The target was a phosphoribulokinase/uridine kinase domain-containing protein from Pseudomonadota, of which the sequence used here may represent a single domain. Its binding site was largely helical, with a few loop residues, and combined alanines, glycines and other nonpolar residues with charged side chains.

The target sequence was: MAEPAGALGRVDKLVRDALVGRDALLVLGLCGAQGSGKSTLAAGLRDRLVRDGVPSAILSIDDLYLTRGEREALARDVHPLLRTRGVPGTHDVALGLATIDALARGEAAALPRFDKAADDRLPSNLWDRAEAGTRVLIFEGWCVGARPQTEAALAEPVNVLEREDDPEGVWRRFANDALAGPYQALFARVDRLVLLAAPGFETVLHWRTEQEHALRAQAGNGAGVMSDAEVARFISHYERLTRHISSEMPARADLVLALDQKRRVR

The starting binder, a nanobody (VHH) of 118 residues, was: EVQLVESGGRLVRTGGSLRLSCAASGSTSSIKFMGWFRQAPGKEREVVALIVTESDETWHADFVKGRFTISRDNAKNTVYLQMNSLKPEDTAVYYCAAFGIRFIAGYWGQGTQVTVSS

Computed backbone of the complex, before any changes:
Amino acid sequence: MAEPAGALGRVDKLVRDALVGRDALLVLGLCGAQGSGKSTLAAGLRDRLVRDGVPSAILSIDDLYLTRGEREALARDVHPLLRTRGVPGTHDVALGLATIDALARGEAAALPRFDKAADDRLPSNLWDRAEAGTRVLIFEGWCVGARPQTEAALAEPVNVLEREDDPEGVWRRFANDALAGPYQALFARVDRLVLLAAPGFETVLHWRTEQEHALRAQAGNGAGVMSDAEVARFISHYERLTRHISSEMPARADLVLALDQKRRVR
Amino acid sequence: EVQLVESGGRLVRTGGSLRLSCAASGSTSSIKFMGWFRQAPGKEREVVALIVTESDETWHADFVKGRFTISRDNAKNTVYLQMNSLKPEDTAVYYCAAFGIRFIAGYWGQGTQVTVSS
């Protein structure tokens, strides 16, 4: 997947400016919708920093997903849509806090890792490690730094998924309540927030479809990849909060990188 | 099911101190963390402090750092918020909340009013 052209230099400058006179861990929040190139940007930034002698690590919010068993329990006990990983309420916030706080104390820490193909957390003995003395943590994710919607904003479904599978709003309210609660403590660890701003949600669908087509091409036979219709349904789980992020985060992020449809910084 | 009862909110002068208490009862063994949140009139509810129940690791929002301290009495399943150097901006309803894997949206108390006068 291609990284956003023109983004790395600007994020690198923000980070280095923030490091001047700083001895404590810098947590860089990197928020970008699915397919925006945020993971590639994070890796490029980490590699550039490490090359220049700045110990750096990456934590993805995707690596904090609850285990499959935990999500199956939510699906039974709260709402069937919680089986699908992704929205607030499907992450282990305590694990995220423990990881970030260990790094903030200057300690080495295991970095949680999630296996998207198995749809489950990796055993902890297979997690990557960040060394003691990490100076920059890149905390990246589609909803990193997001704030909740008001109760009034949740009243109306935003898409077919919500109308048909969450008509009473149980799923979206559960996610929003989680976001309003412990997720705010997790995101408060972010010292600088960067938003990769998509032109619109239709572009997010397009980017995610491109990503799936590329996975199909690399697999050789398309085994285990989603159809275009399956991608559309999958991305529908993220639509509500993605649109909310697009409307409210630009006014408060430390850096907004407006992307065109080809992920180039405008 | 978890029930939370806050106490200790009252009117105090600027620069004063106040201690809030929150007692948890019911099915408390599944709680992974507890915390304090506040909501001022016309504003969104915001997190003030959290404590992880297994490790007693704490977190405090920047706007209260150095002034407020969360703590816990493990034996009583009670969480406290010690509030020092109070400012008029701290005026809000303060809510206690408890969170676990199966209730990440949380159980919430009814709230206790803190009013800081100039």

All complex structures were predicted, and effects on binding were inferred from their computed interfaces rather than measured. Each round compared a variant with the incumbent, the best design up to that point, from which it was made. Residues were numbered sequentially along each chain, without an antibody numbering scheme, and all mutations were in the binder.

Round 1 introduced K32→Q/A105→L. K32, in CDR1, only grazed target A94, while A105, in CDR3, rested against target F174 and D177. The variant ranked lower than the starting design, which was retained. No reliable pose was obtained. Leucine may have been too large for the space occupied by alanine, but its effect could not be separated from the loss of the lysine.

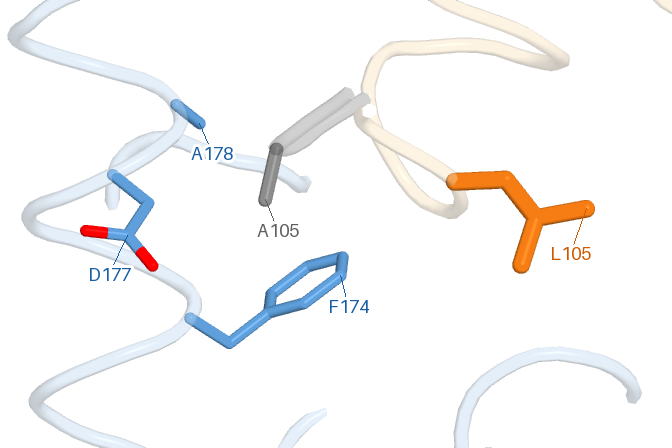
The A105→L variant laid onto the earlier pose, with the old side chain in gray, the new one in orange and target F174, D177 and A178 in blue. Only one of the repeated predictions is pictured each time, with dashes for its possible hydrogen bonds; a bond that most other predictions lack is treated as absent in the text.

Round 2 tested E57→W/A105→N. In CDR2, E57 formed a salt bridge with target R105 but also lay near the like-charged target D101; binder A105 contacted target F174 and D177 as before. This pair underperformed in silico and was discarded. The binder could not be placed with confidence, so no contacts explained the result. Both variants so far had enlarged residue 105, which suggested, without establishing, that room there was limited.

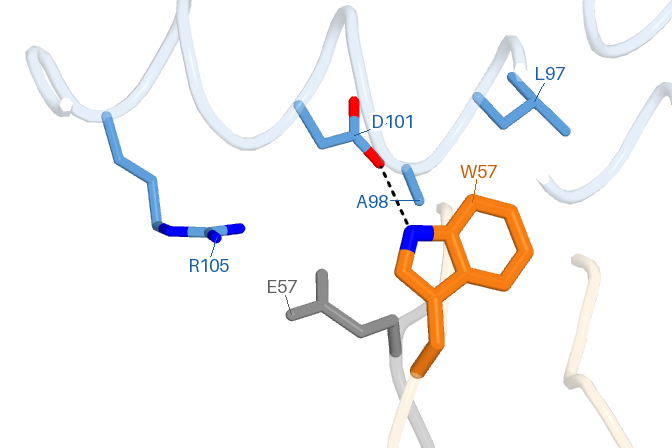
E57→W beside target L97, A98, D101 and R105.

In round 3, E57→Y alone replaced the glutamate lying near target D101 and R105. The variant ranked higher and became the incumbent. Y57 lay against target R105 and hydrogen-bonded to it, although binder V47 lost contact with target Q184 and binder F99 with target G181. A neutral side chain probably helped by relieving repulsion from the aspartate while preserving a polar interaction with the arginine.

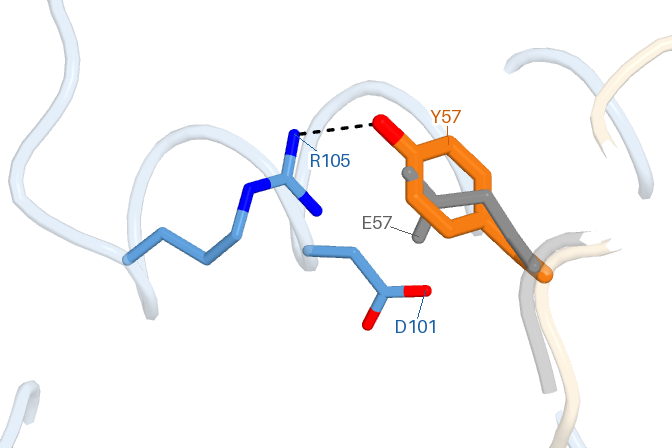
E57→Y with target D101 and R105.

Round 4 made the mutation F33→W in CDR1, where the phenyl ring sat against target V93 and P182. Tryptophan ranked lower, and the incumbent stood. The prediction gave no dependable pose, though one plausible reading was that the larger indole did not fit this nonpolar patch.

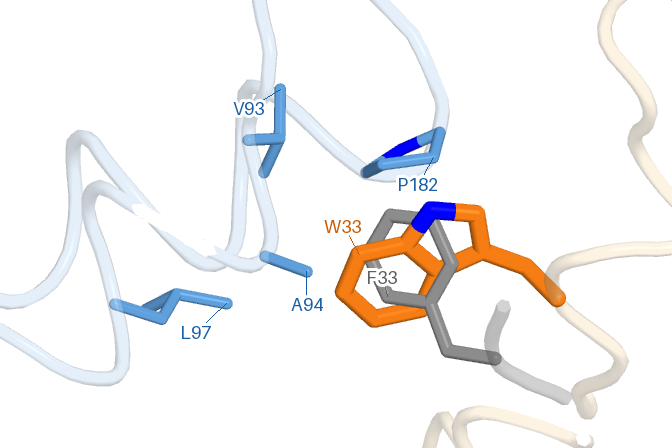
F33→W among target V93, A94, L97 and P182.

Round 5 combined F33→Y/W59→H. F33 touched target V93 and P182, and W59, in CDR2, covered target A185 and A188. The combination outperformed the incumbent in silico, and both mutations were carried forward. Y33 kept the ring's contacts, added target A94 and hydrogen-bonded to the backbone of V93 and A94, while the smaller H59 retained target A185. Elsewhere, binder K32 gained a salt bridge with target D92, binder V52 met target A94, and binder F99 regained target G181. The nanobody appeared to sit more closely, although neither mutation could be credited alone.

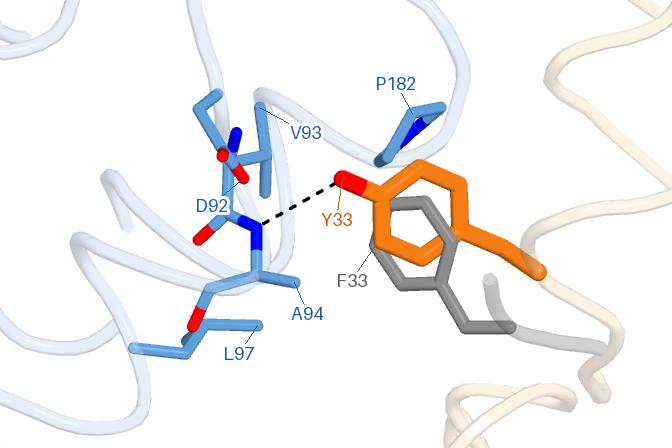
F33→Y with target D92, V93, A94, L97 and P182.

Round 6 examined K32→N, at the lysine now paired with target D92. It ranked far lower and was not kept. N32 made no persistent contact with the target, and packing was also lost between binder Y57 and target L97 and between binder A105 and target D177. Shorter and uncharged, asparagine presumably could not replace an ion pair that helped to hold this pose.

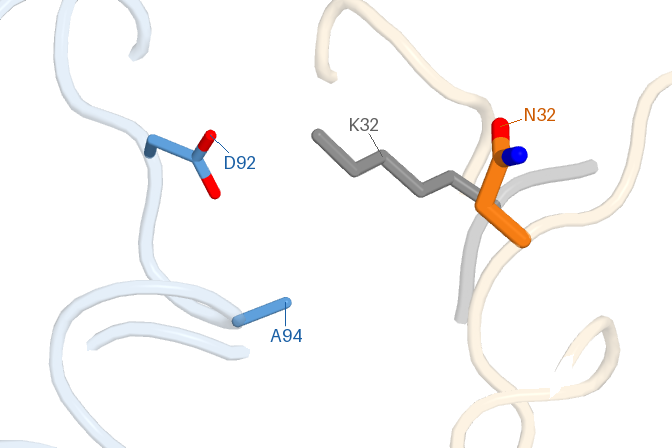
K32→N near target D92 and A94.

In round 7, V52→Y altered a CDR2 valine that rested on target A94. The variant underperformed by a wide margin in silico, leaving the incumbent in place. With no trustworthy pose, the cause remained uncertain, but a site already close to the target may have had no room for a phenol ring.

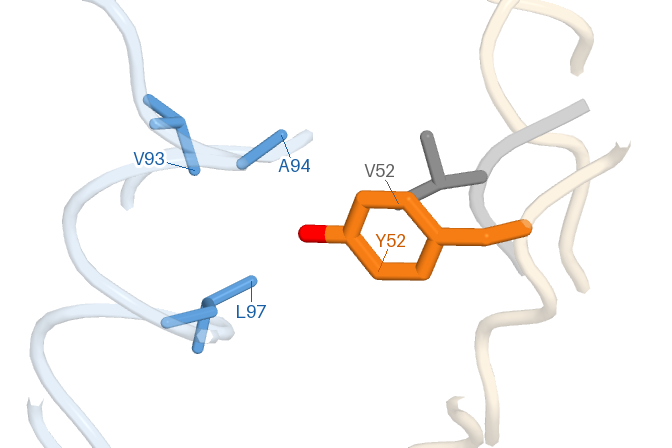
V52→Y beside target V93, A94 and L97.

Round 8 turned to CDR3 with R102→H. The arginine lay against target D77 and formed a salt bridge with it, while also approaching the positively charged target R76. Histidine ranked lower, so arginine was retained. H102 contacted target L74 instead. It seemed that this contact, together with any relief of repulsion, did not compensate for the lost interaction with the aspartate.

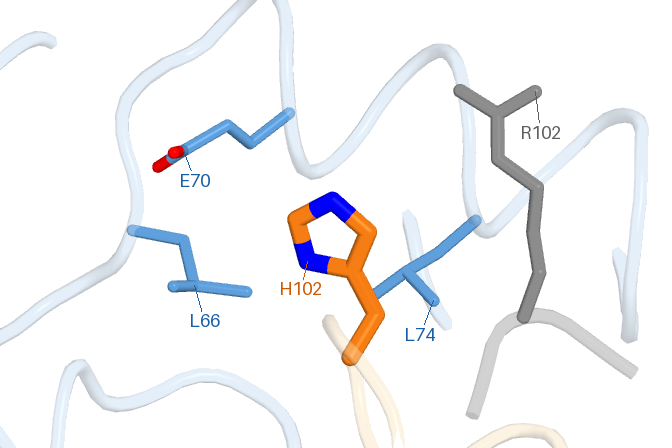
R102→H with target L66, E70 and L74, the old binder laid onto the new pose.

Round 9 introduced Y57→Q/I104→P. By then Y57 lay against target L97 and D101, whereas I104, in CDR3, made only glancing contact with target F174 and D177. The variant ranked far higher and took over as the incumbent. Q57 touched target A98 and hydrogen-bonded to target D101, and P104 settled against target F174, D177 and A178. Binder H59 also reached target L97, although binder Y33 lost its hydrogen bond to target V93 and binder D62 came near the like-charged target D191. The glutamine amide could donate a hydrogen bond to a carboxylate that the original glutamate would have repelled, and proline may have stiffened CDR3 in a shape suited to the helix. Their separate contributions were not resolved.

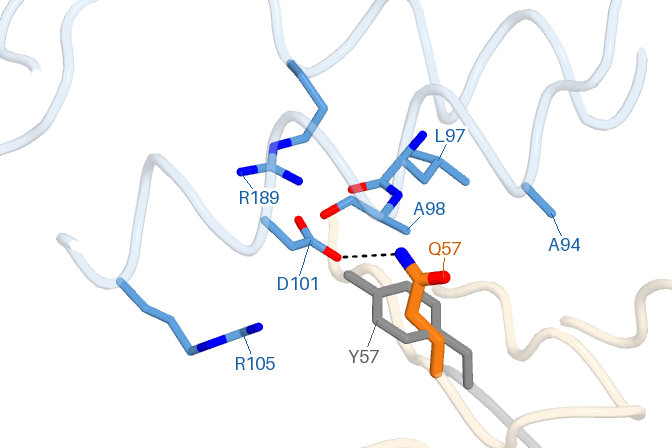
Y57→Q among target A94, L97, A98, D101, R105 and R189.

Round 10 exchanged aromatic residues through Y33→F/F99→Y. Y33 contacted target V93, A94 and P182 and hydrogen-bonded to the A94 backbone; F99, in CDR3, lay over target G181 and P182. The pair outperformed the incumbent in silico and replaced it. F33 kept the nonpolar contacts and added target L97, while Y99 covered the same residues as its predecessor. The pose shifted, drawing in the binder's framework: F37 met target A180, and E44 touched target T150 and hydrogen-bonded to the backbone of target E151. Binder V47 and L50 drew away from target A185, and L50 also from target P182. The gain probably reflected this repositioning, in which the hydroxyl at position 33 was dispensable.

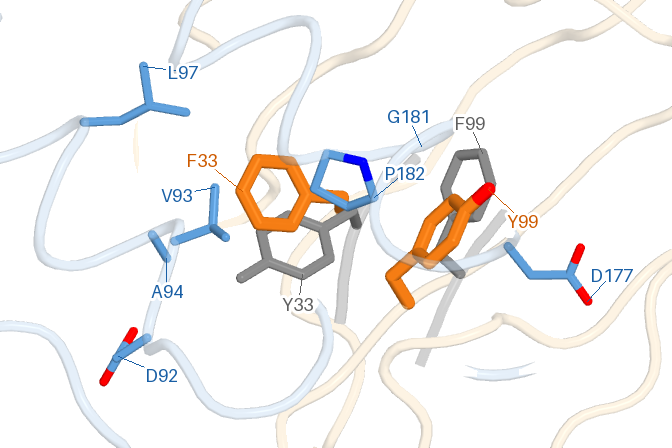
Y33→F/F99→Y with target D92, V93, A94, L97, D177, G181 and P182.

Round 11 tested L50→N/I101→Q. L50, in CDR2, only brushed target G181, P182 and A185, while I101, in CDR3, lay against target L66, E70 and D92. This design ranked lower and was set aside. N50 hydrogen-bonded to target R189, but Q101 kept only target D92. Binder Q57 and H59 gained contacts with target R105 and R189, respectively, whereas the framework contacts of F37 and E44 disappeared. The new interactions apparently did not repay the losses in CDR3 and the framework.

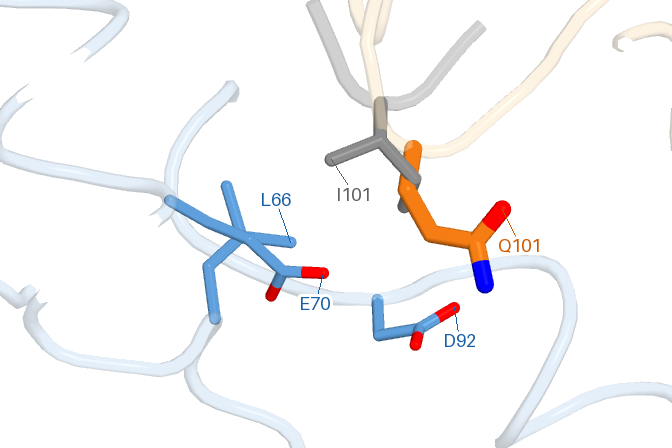
I101→Q beside target L66, E70 and D92.

In round 12, the mutations were H59→E/P104→W. H59 rested on target Q184 and A185, and P104 on target L74, G89 and F174. The variant ranked far below the incumbent and was dropped. No convincing complex was predicted. Tryptophan may have crowded the site or freed a loop that proline had restrained, and glutamate may have introduced an unpartnered charge, but these remained conjectures.

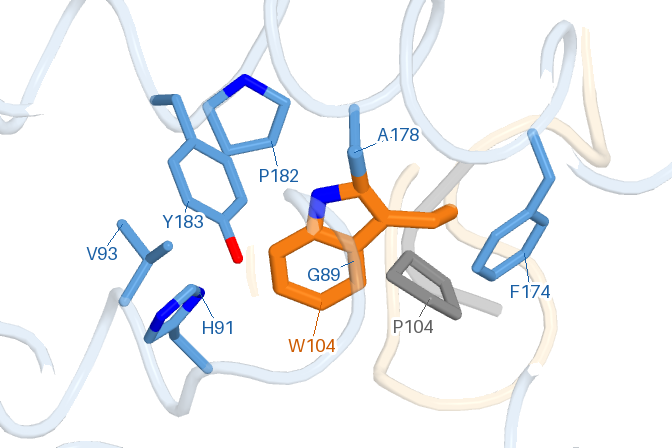
P104→W among target G89, H91, V93, F174, A178, P182 and Y183.

Round 13 applied F33→Y/L50→Y. F33 sat against target V93, A94, L97 and P182, and L50 lightly touched target G181, P182 and A185. In silico, the pair underperformed markedly, and the incumbent was unchanged. Y33 now contacted target L97, P182 and A185 and hydrogen-bonded to the P182 backbone. Y50 lay against target L97, A185 and R189, hydrogen-bonding to the arginine. Binder V47, Q57 and H59 gained contacts, but those of F37 and E44 were again lost. Because Y33 had been accommodated earlier, the likelier explanation was that this combination displaced the binder from its newer pose.

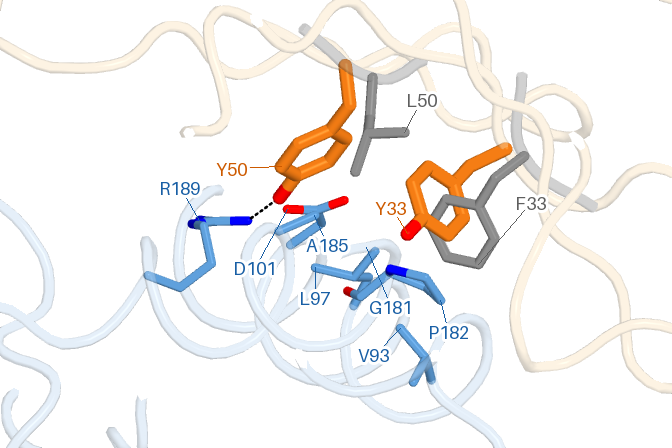
F33→Y/L50→Y with target V93, L97, D101, G181, P182, A185 and R189.

Round 14 combined Y99→F/R102→V. Y99 covered target G181 and P182, while R102 touched target A73 and formed a salt bridge with target D77. The design ranked far lower and was not carried forward. F99 retained only target P182, and V102 scarcely reached target L74. Binder F37, H59 and I101 lost their respective contacts with target A180, Q184 and D92. Removal of the hydroxyl, of the long charged side chain, or of both could have loosened the interface.

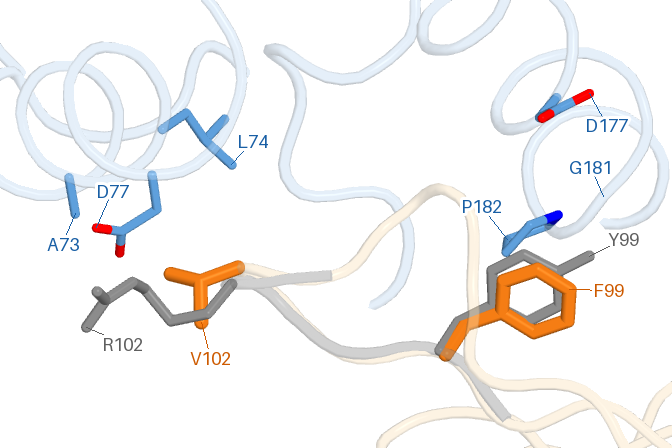
Y99→F/R102→V with target A73, L74, D77, D177, G181 and P182.

Round 15 restored two starting residues through H59→W/Y99→F. H59 contacted target Q184 and A185, and Y99 target G181 and P182. The variant underperformed substantially in silico, so neither mutation was kept. W59 spread over target A185, A188 and R189, while F99 again held only target P182. Binder F37 and I101 lost target A180 and D92, respectively, and binder E44 lost its backbone hydrogen bond. The losses shared with round 14 suggested that Y99 supported the shifted pose, although Y99→F was never tested alone.

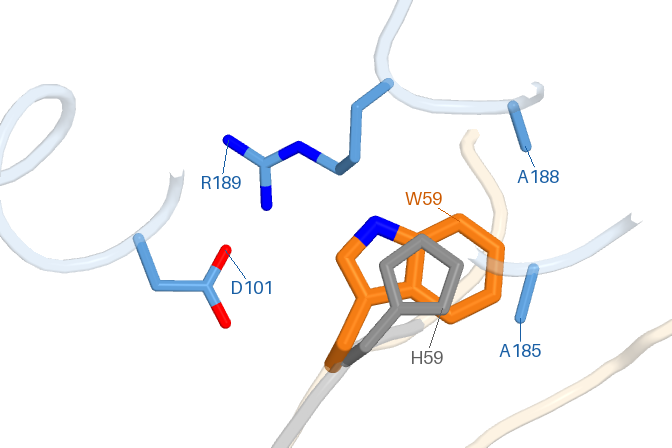
H59→W with target D101, A185, A188 and R189, the old binder laid onto the new pose.

Round 16 tested R102→Y, replacing the arginine that touched target A73 and paired with target D77. The variant ranked about level with the incumbent, which was retained. Y102 lay against target E70 and A73. Packing by a long aromatic side chain along this helix may have offset the lost salt bridge in a way that the smaller histidine and valine had not.

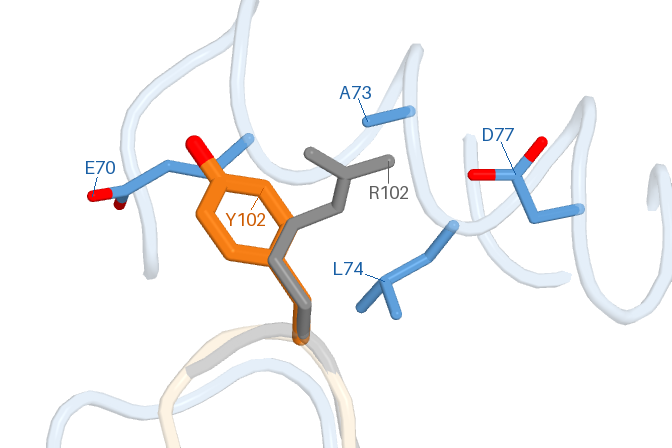
R102→Y beside target E70, A73, L74 and D77.

The best design overall was the incumbent established in round 10. It differed from the start by E57→Q/W59→H/F99→Y/I104→P, ranked far higher than that design and had a confidently predicted interface.

Its sequence was: EVQLVESGGRLVRTGGSLRLSCAASGSTSSIKFMGWFRQAPGKEREVVALIVTESDQTHHADFVKGRFTISRDNAKNTVYLQMNSLKPEDTAVYYCAAYGIRFPAGYWGQGTQVTVSS

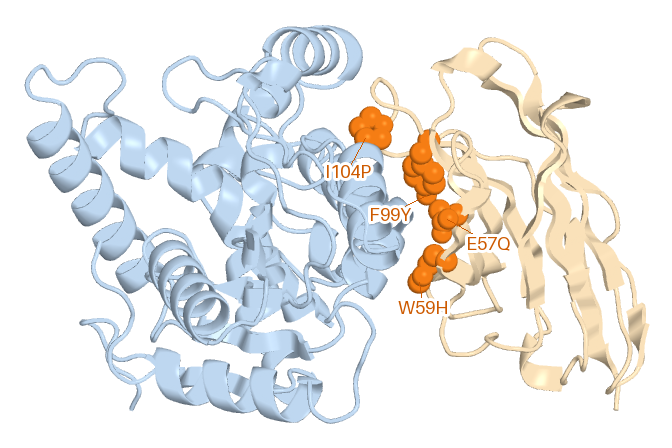
The whole final complex, with the target in pale blue, the binder in pale orange and the side chains that differ from the start as orange spheres.

Taken together, the predictions favored a binder that covered the nonpolar centre of the site with single aromatic rings: phenylalanine at position 33 against target V93, A94, L97 and P182, and tyrosine at 99 over target G181 and P182. Near target F174 they favored compact residues, proline at binder position 104 and alanine at 105. Binder I101 reached target L66, E70 and D92, and position 102 suited a long side chain, either arginine pairing with target D77 or tyrosine lying along the same helix. Binder H59 on target Q184 and A185, with framework residues F37, E44 and V47, completed the interface. Several of these preferences rested on paired mutations.

Before the pose shifted, the predictions also favored lysine at binder position 32, a small residue at 52 and a neutral hydrogen-bonding residue at 57, although none was among the final design's main contacts. They argued against an acidic residue near target D101, against tryptophan at 33 or tyrosine at 52 and, less directly, against added bulk at 104 and 105. New hydrogen bonds to target R189 did not improve predicted binding when they came with the loss of the F37 and E44 framework contacts.